# Side-chain mutations in a minibinder against a short-chain dehydrogenase

The target was a short-chain dehydrogenase.

Target sequence: MDRYMPLTGIDLIPASLLIDTQAPLDVLQATADYRIRTVTQVLENIAFRADIESDTVVLADFAKLLAIPLRDGCDLMDVIGRRLRAQAAK

Starting binder sequence: SPREKRRIDKIVADFGSGKISPNEGFRRLIKLVLMGSRKMLLKLMLFKNLQENGVDEEEDEAVEAIS

Computed backbone of the complex, before any changes:
């Protein structure tokens, strides 16, 4: 596994935001947790509000707002899973 | 997971294409992402449990060897 893995939430080449795959596992886990949990909490709060308006532009921007932190979370979980499997193989 | 990434990408694409009404799309987006994000948090908790077990074992061995 390469030391630095690009985040996939932005389709830019070359990628400027990279995961340090050798960072402590607790740091990787906390980083993923923050991104995923924050999105989850926002959605749970929104689910109780009947007054939220939406249109096509707001919907598209909202989708981007959710997709970036969730893709970061997915990328971080991939790194964590790979490192845990590598540790188990030793 | 690759499956979760594909589901998120599909949701974004469907909203960007305007295939569904904005209000229905908003409700579907909230429902699907919330279900998915809760699953991701569960998987992350399982990873943390695996890490803690391995770290505890390694620390015990290191303490015995060094101190």

All structures and binding outcomes below are predictions, with no experimental measurements behind them.

## Design 1: Lys43→Thr

The Lys43→Thr variant showed essentially unchanged predicted binding. On the binder's second helix, threonine touched target Met77 as lysine had, suggesting that this contact needed neither length nor charge. Binder Ile8, Asp9 and Phe15 lost their respective contacts with target Leu70, Arg71 and Leu59 at no evident cost. The starting sequence remained the working design.

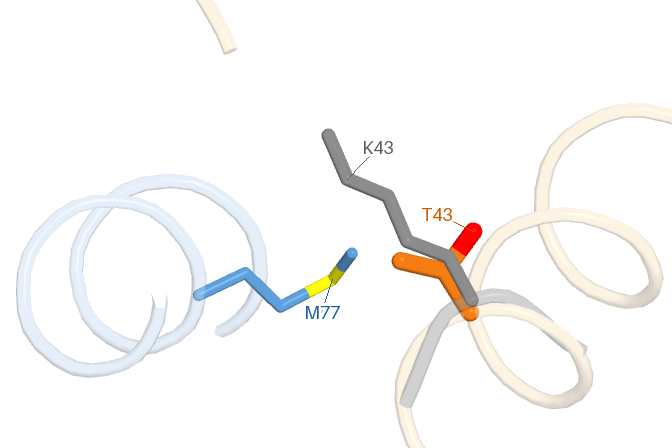
Lys43→Thr beside target Met77, with the old side chain in gray, the new one in orange and the target residue in blue. In every panel, a dashed line is a polar contact in that particular model; only those that persist from model to model count as bonds in the text.

## Design 2: Leu44→Val

Engineered into the working design, Leu44→Val loosened predicted binding. Leucine had reached from the second helix to target Gln29, Ala32 and Asp33. The shorter, β-branched valine may have fitted that surface poorly, but the variant could not be placed reliably on the target. Leucine was kept.

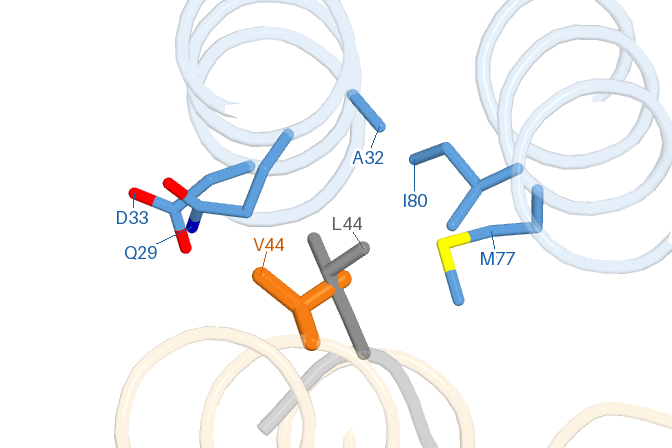
Leu44→Val with target Gln29, Ala32, Asp33, Met77 and Ile80.

## Design 3: Ile8→Arg/Leu29→Glu/Leu41→Ala

With Ile8→Arg/Leu29→Glu/Leu41→Ala, the binder was predicted to be a looser partner. Binder Ile8 had rested against target Ala67 and Leu70, Leu29 against target Ala63, and Leu41 against target Ile36, Arg37 and Thr40. No dependable complex emerged, and the set was dropped. Either placing charges at nonpolar contacts or trimming position 41 could have been responsible.

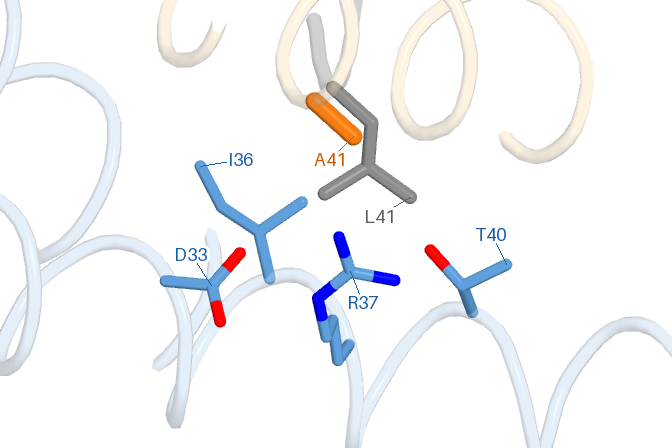
Leu41→Ala with target Asp33, Ile36, Arg37 and Thr40.

## Design 4: Met40→Phe

Computed binding after Met40→Phe was worse than that of the working design. The flexible methionine, on the second helix, had lain among target Ile36, Cys74 and Met77. A rigid ring may have been unable to follow that contour, although its placement was uncertain. Methionine stayed.

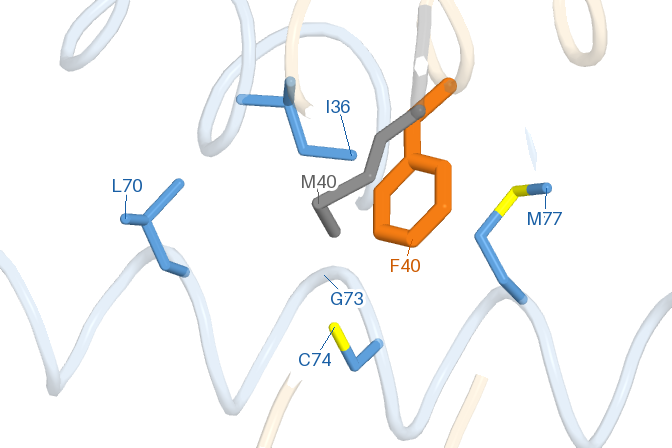
Met40→Phe with target Ile36, Leu70, Gly73, Cys74 and Met77.

## Design 5: Arg38→Ser

The modeled complex suggested that Arg38→Ser left binding about the same. Arginine had formed a salt bridge from the second helix to target Glu44, whereas serine found no lasting partner. The binder shifted, losing the same first-helix contacts as in design 1, while its Leu44 gained a backbone hydrogen bond to target Gln29 and its Phe47 reached target Leu25 and Gln29. These gains may have offset the losses. The mutation was not retained.

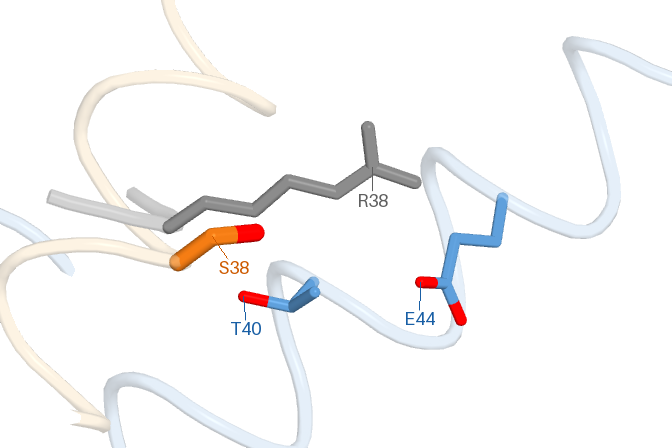
Arg38→Ser with target Thr40 and Glu44.

## Design 6: Met40→Ala

Calculations indicated that Met40→Ala disfavored complex formation. The variant had no well-defined binding position, but a methyl group probably could not fill the space among target Ile36, Cys74 and Met77. Since phenylalanine had also fared worse, both reach and shape seemed to matter. The working design kept Met40.

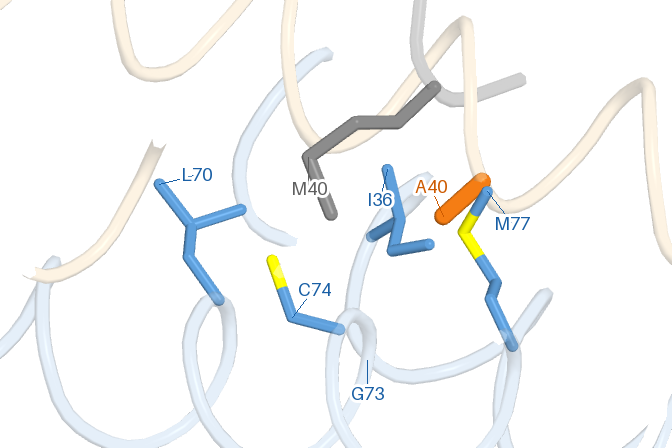
Met40→Ala laid onto the earlier design's pose, with target Ile36, Cys74 and Met77 among the residues shown.

## Design 7: Phe26→Gln/Ile30→Ala/Phe47→Asn

The Phe26→Gln/Ile30→Ala/Phe47→Asn variant showed reduced predicted binding. Along the second helix, Phe26 had contacted target Ile46, Ile52, Leu59 and Phe62, and Ile30 had met target Leu43 and Ile46. Binder Phe47 had covered target Met77, Ile80, Gly81 and Leu84. Smaller or polar replacements presumably buried less of this hydrophobic surface, but the new geometry was unresolved and no single mutation could be blamed. None was kept.

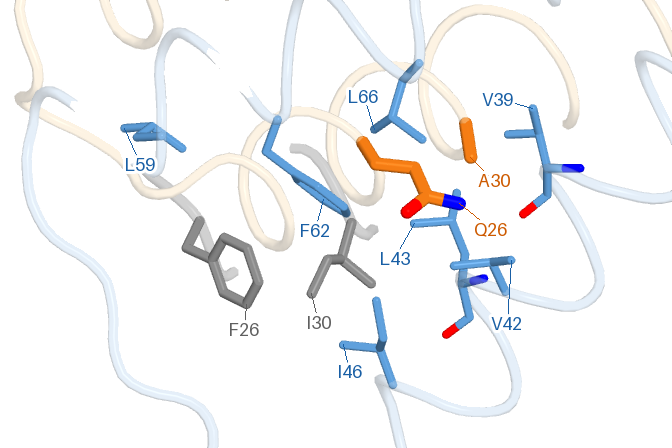
Phe26→Gln/Ile30→Ala laid onto the earlier design's pose, near target Leu43, Ile46, Leu59 and Phe62.

## Design 8: Ile8→Leu

Introduced into the working design, Ile8→Leu preserved predicted binding. Isoleucine, on the first helix, had touched target Ala67 and Leu70. Leucine made no persistent contact, but binder Met40 now reached target Leu70, perhaps compensating. The working design was left as it was.

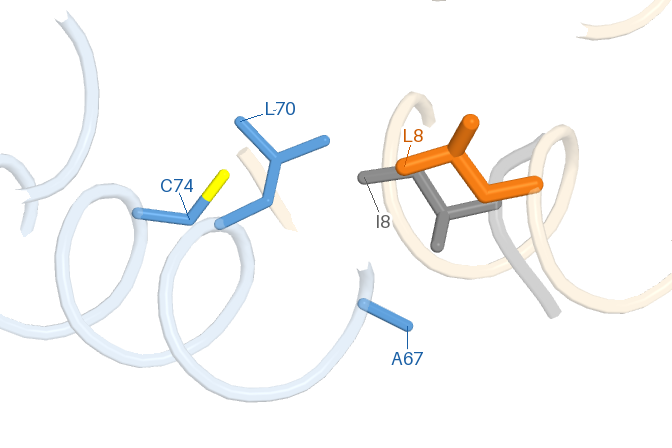
Ile8→Leu with target Ala67, Leu70 and Cys74.

## Design 9: Lys48→Leu

After Lys48→Leu, the target was expected to find the binder a looser partner. Lysine, late in the second helix, had lain against target Gln29, and the variant gave no trustworthy arrangement for comparison. Leucine may have suited this polar neighbor less well, but the contacts did not clearly explain the result. Lysine was retained.

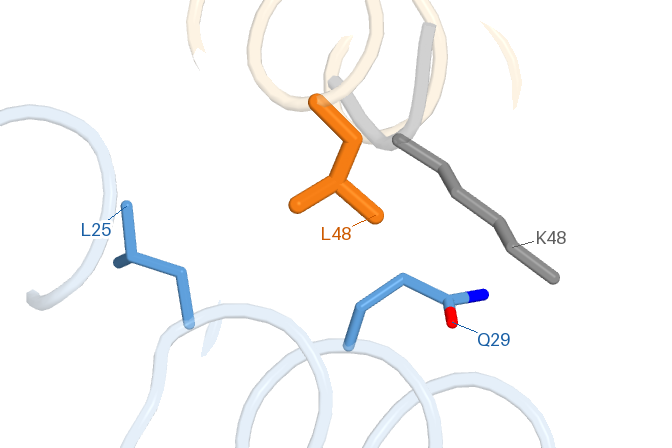
Lys48→Leu with target Leu25 and Gln29.

## Design 10: Met40→Tyr

Predicted binding after Met40→Tyr fell below that of the working design. The binding position was again uncertain, but tyrosine would have brought a rigid ring and a hydroxyl to the nonpolar site formed by target Ile36, Cys74 and Met77. Together with phenylalanine and alanine, it pointed to a preference for a long, pliable side chain. Methionine remained.

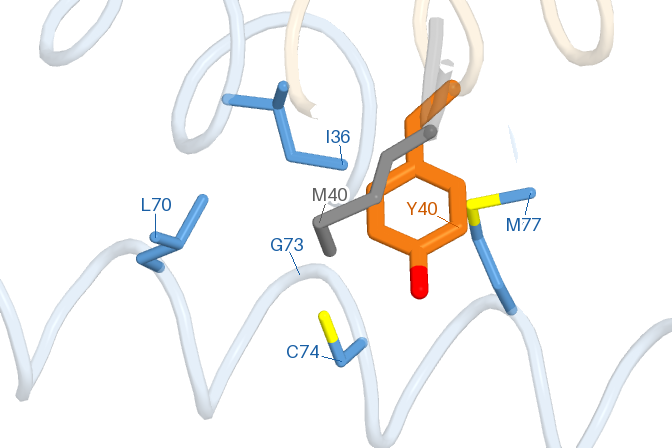
Met40→Tyr with target Ile36, Leu70, Gly73, Cys74 and Met77.

## Design 11: Lys43→Leu

Modeling suggested that Lys43→Leu did not appreciably change binding. Like lysine and threonine, leucine touched target Met77, so the position appeared tolerant. The binder shifted and gave up the same first-helix contacts as in design 1. Its Asn23 met target Glu53, its Phe47 met target Leu25, and its Leu44 made a backbone hydrogen bond to target Gln29. The mutation was not carried forward.

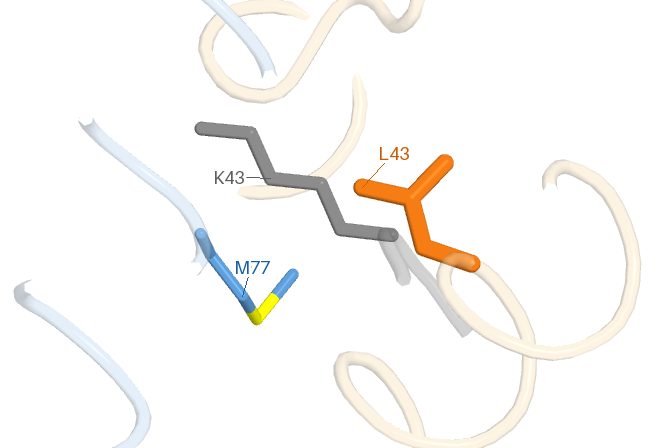
Lys43→Leu beside target Met77.

## Design 12: Lys5→Phe

Calculations indicated that Lys5→Phe strongly favored complex formation. Lysine, on the first helix, had touched target Cys74 and formed salt bridges with target Asp75 and Asp78. Phenylalanine instead lay against target Ala67, Leu70 and Arg71. Burying a ring there was plausibly worth more than salt bridges that had to compete with water.

Elsewhere, binder Val12, Met40 and Val55 gained contacts with target Ala60, Leu70 and Ala88, respectively, while binder Ile8, Asp9 and Ile30 lost theirs with target Leu70, Arg71 and Ile46. This variant became the working design.

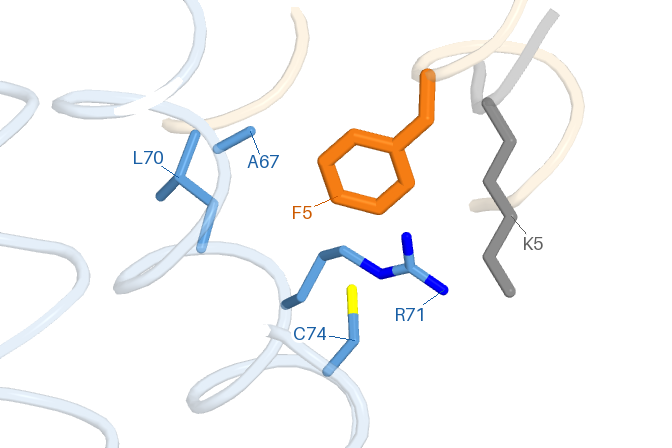
Lys5→Phe, with the old binder laid onto the new pose, beside target Ala67, Leu70, Arg71 and Cys74.

## Design 13: Asp60→Leu

The Asp60→Leu variant showed greatly improved predicted binding. Aspartate, on the third helix, had only grazed target Arg85, whereas leucine settled against both Leu84 and Arg85 of the target. Arginine has a hydrocarbon stem beneath its charged tip, so these neighbors probably offered leucine a shared nonpolar surface. Binder Glu64 lost its packing against target Arg85. Leu60 joined Phe5 in the working design.

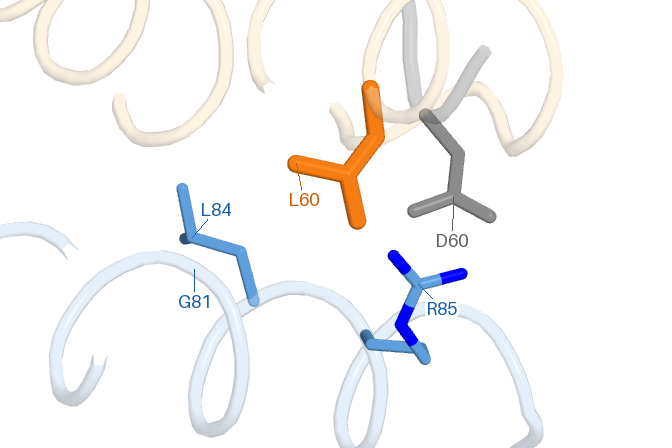
Asp60→Leu with target Gly81, Leu84 and Arg85.

## Design 14: Leu44→Trp

Built into the working design, Leu44→Trp sharply loosened predicted binding. Leucine had contacted target Gln29, Ala32, Asp33 and Met77, of which tryptophan kept only Gln29. Binder Ser37 also parted from target Leu70. With valine apparently too short and tryptophan too bulky, the site seemed closely matched to leucine, which was kept.

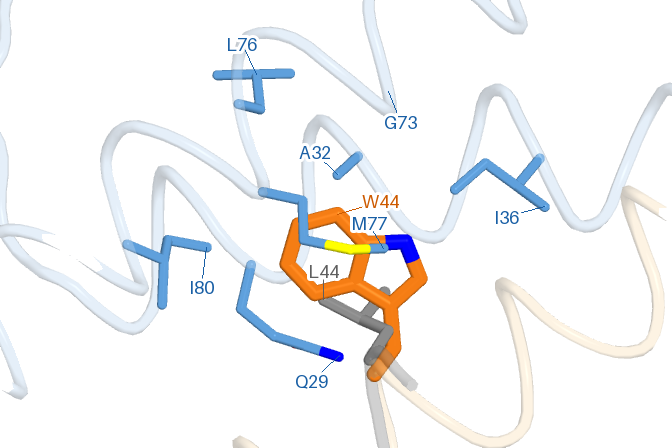
Leu44→Trp amid target residues including Gln29, Ala32, Ile36 and Met77.

## Design 15: Phe15→Ala/Pro22→Ala/Phe26→Met

With Phe15→Ala/Pro22→Ala/Phe26→Met, the binder was predicted to be a tighter partner. On the first helix, Phe15 had covered target Asp55, Thr56 and Leu59, while alanine merely brushed the latter two. On the second, Pro22 had touched target Ser54. Its replacement made a backbone hydrogen bond to that serine and rested against target Asp55 and Thr56. Binder Met26 kept phenylalanine's contacts with target Leu59 and Phe62.

Less bulk and the removal of proline may have let the second helix sit closer to the target loop, but the individual contributions were not separated. All three mutations entered the working design.

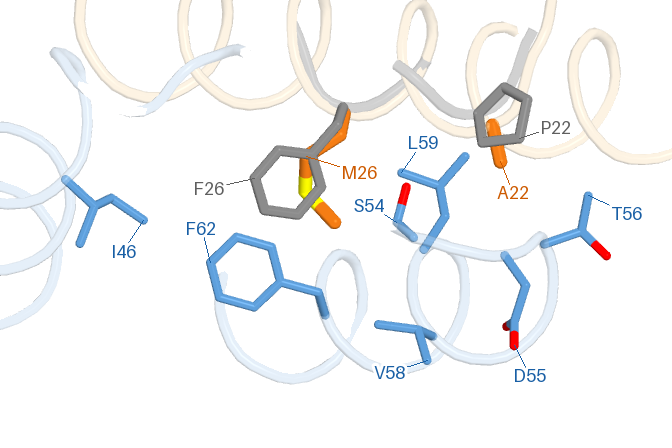
Pro22→Ala/Phe26→Met near target Ser54, Asp55, Thr56, Leu59 and Phe62.

## Design 16: Ile30→Tyr/Phe47→Ile/Leu60→Tyr

Computed binding after Ile30→Tyr/Phe47→Ile/Leu60→Tyr was worse than that of the working design. Binder Ile30 had contacted target Leu43, Ile46 and Ala47. Tyrosine instead hydrogen-bonded to the backbone of target Leu43 and Ile46 and touched target Leu43 and Phe48. Binder Ile47 only skimmed target Gln29, Met77, Ile80 and Leu84, giving up phenylalanine's close fit. Binder Tyr60 kept leucine's partners and added target Gly81, while binder Ala22 lost its hydrogen bond to target Ser54.

The losses may have outweighed the new contacts, although no mutation was tested alone. The set was not kept.

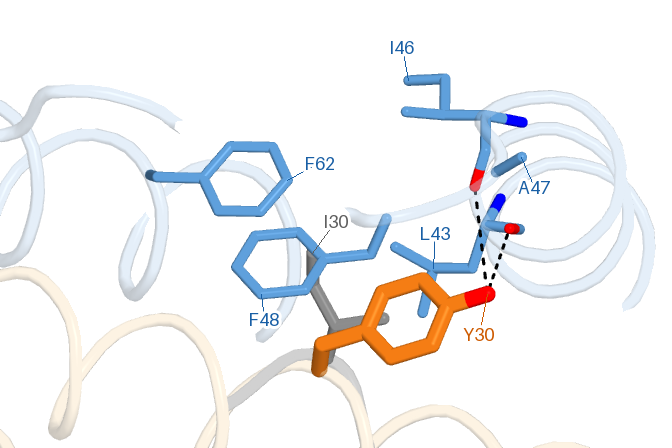
Ile30→Tyr with target Leu43, Ile46, Ala47, Phe48 and Phe62.

## The final design

Design 15, carrying Lys5→Phe/Phe15→Ala/Pro22→Ala/Phe26→Met/Asp60→Leu, was the best overall. Its predicted binding was far better than that of the starting binder, and its interface was modeled with confidence.

Final binder sequence: SPREFRRIDKIVADAGSGKISANEGMRRLIKLVLMGSRKMLLKLMLFKNLQENGVDEEELEAVEAIS

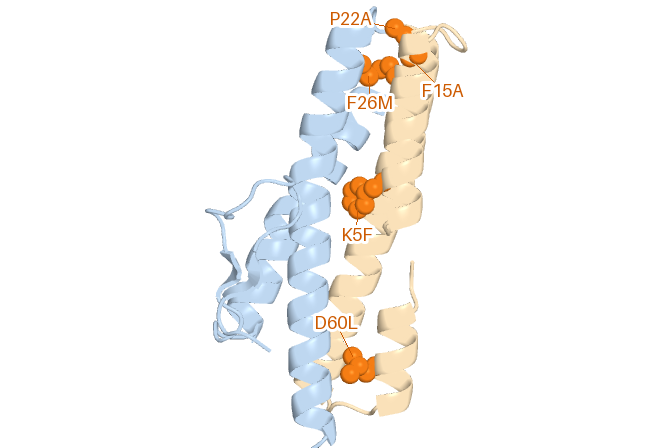
The final complex, with the target in pale blue, the binder in pale orange and side chains that differ from the start as orange spheres.

## What this target wants from a binder

The predictions favored a largely hydrophobic second helix, with binder positions 26, 29, 30, 33, 34, 40, 41, 44 and 47 carrying the central interface. The clearest preferences there were for flexible methionine at 40 and medium-sized leucine at 44. Support for Leu29, Ile30, Leu41 and Phe47 came only from combined mutations.

The largest predicted gains came from nonpolar residues on the flanking helices: phenylalanine at 5, against target Ala67, Leu70 and Arg71, and leucine at 60, against target Leu84 and Arg85. Near the target loop at Ser54, binder Ala15, Ala22 and Met26 were favored as a group. Binder position 43 tolerated threonine or leucine, 38 tolerated serine, and 8 tolerated leucine.

The predictions disfavored aromatic rings or alanine at binder position 40, valine or tryptophan at 44, and leucine in place of Lys48. They also disfavored combinations that replaced hydrophobic contact residues with charged, polar or much smaller ones along the center of the interface.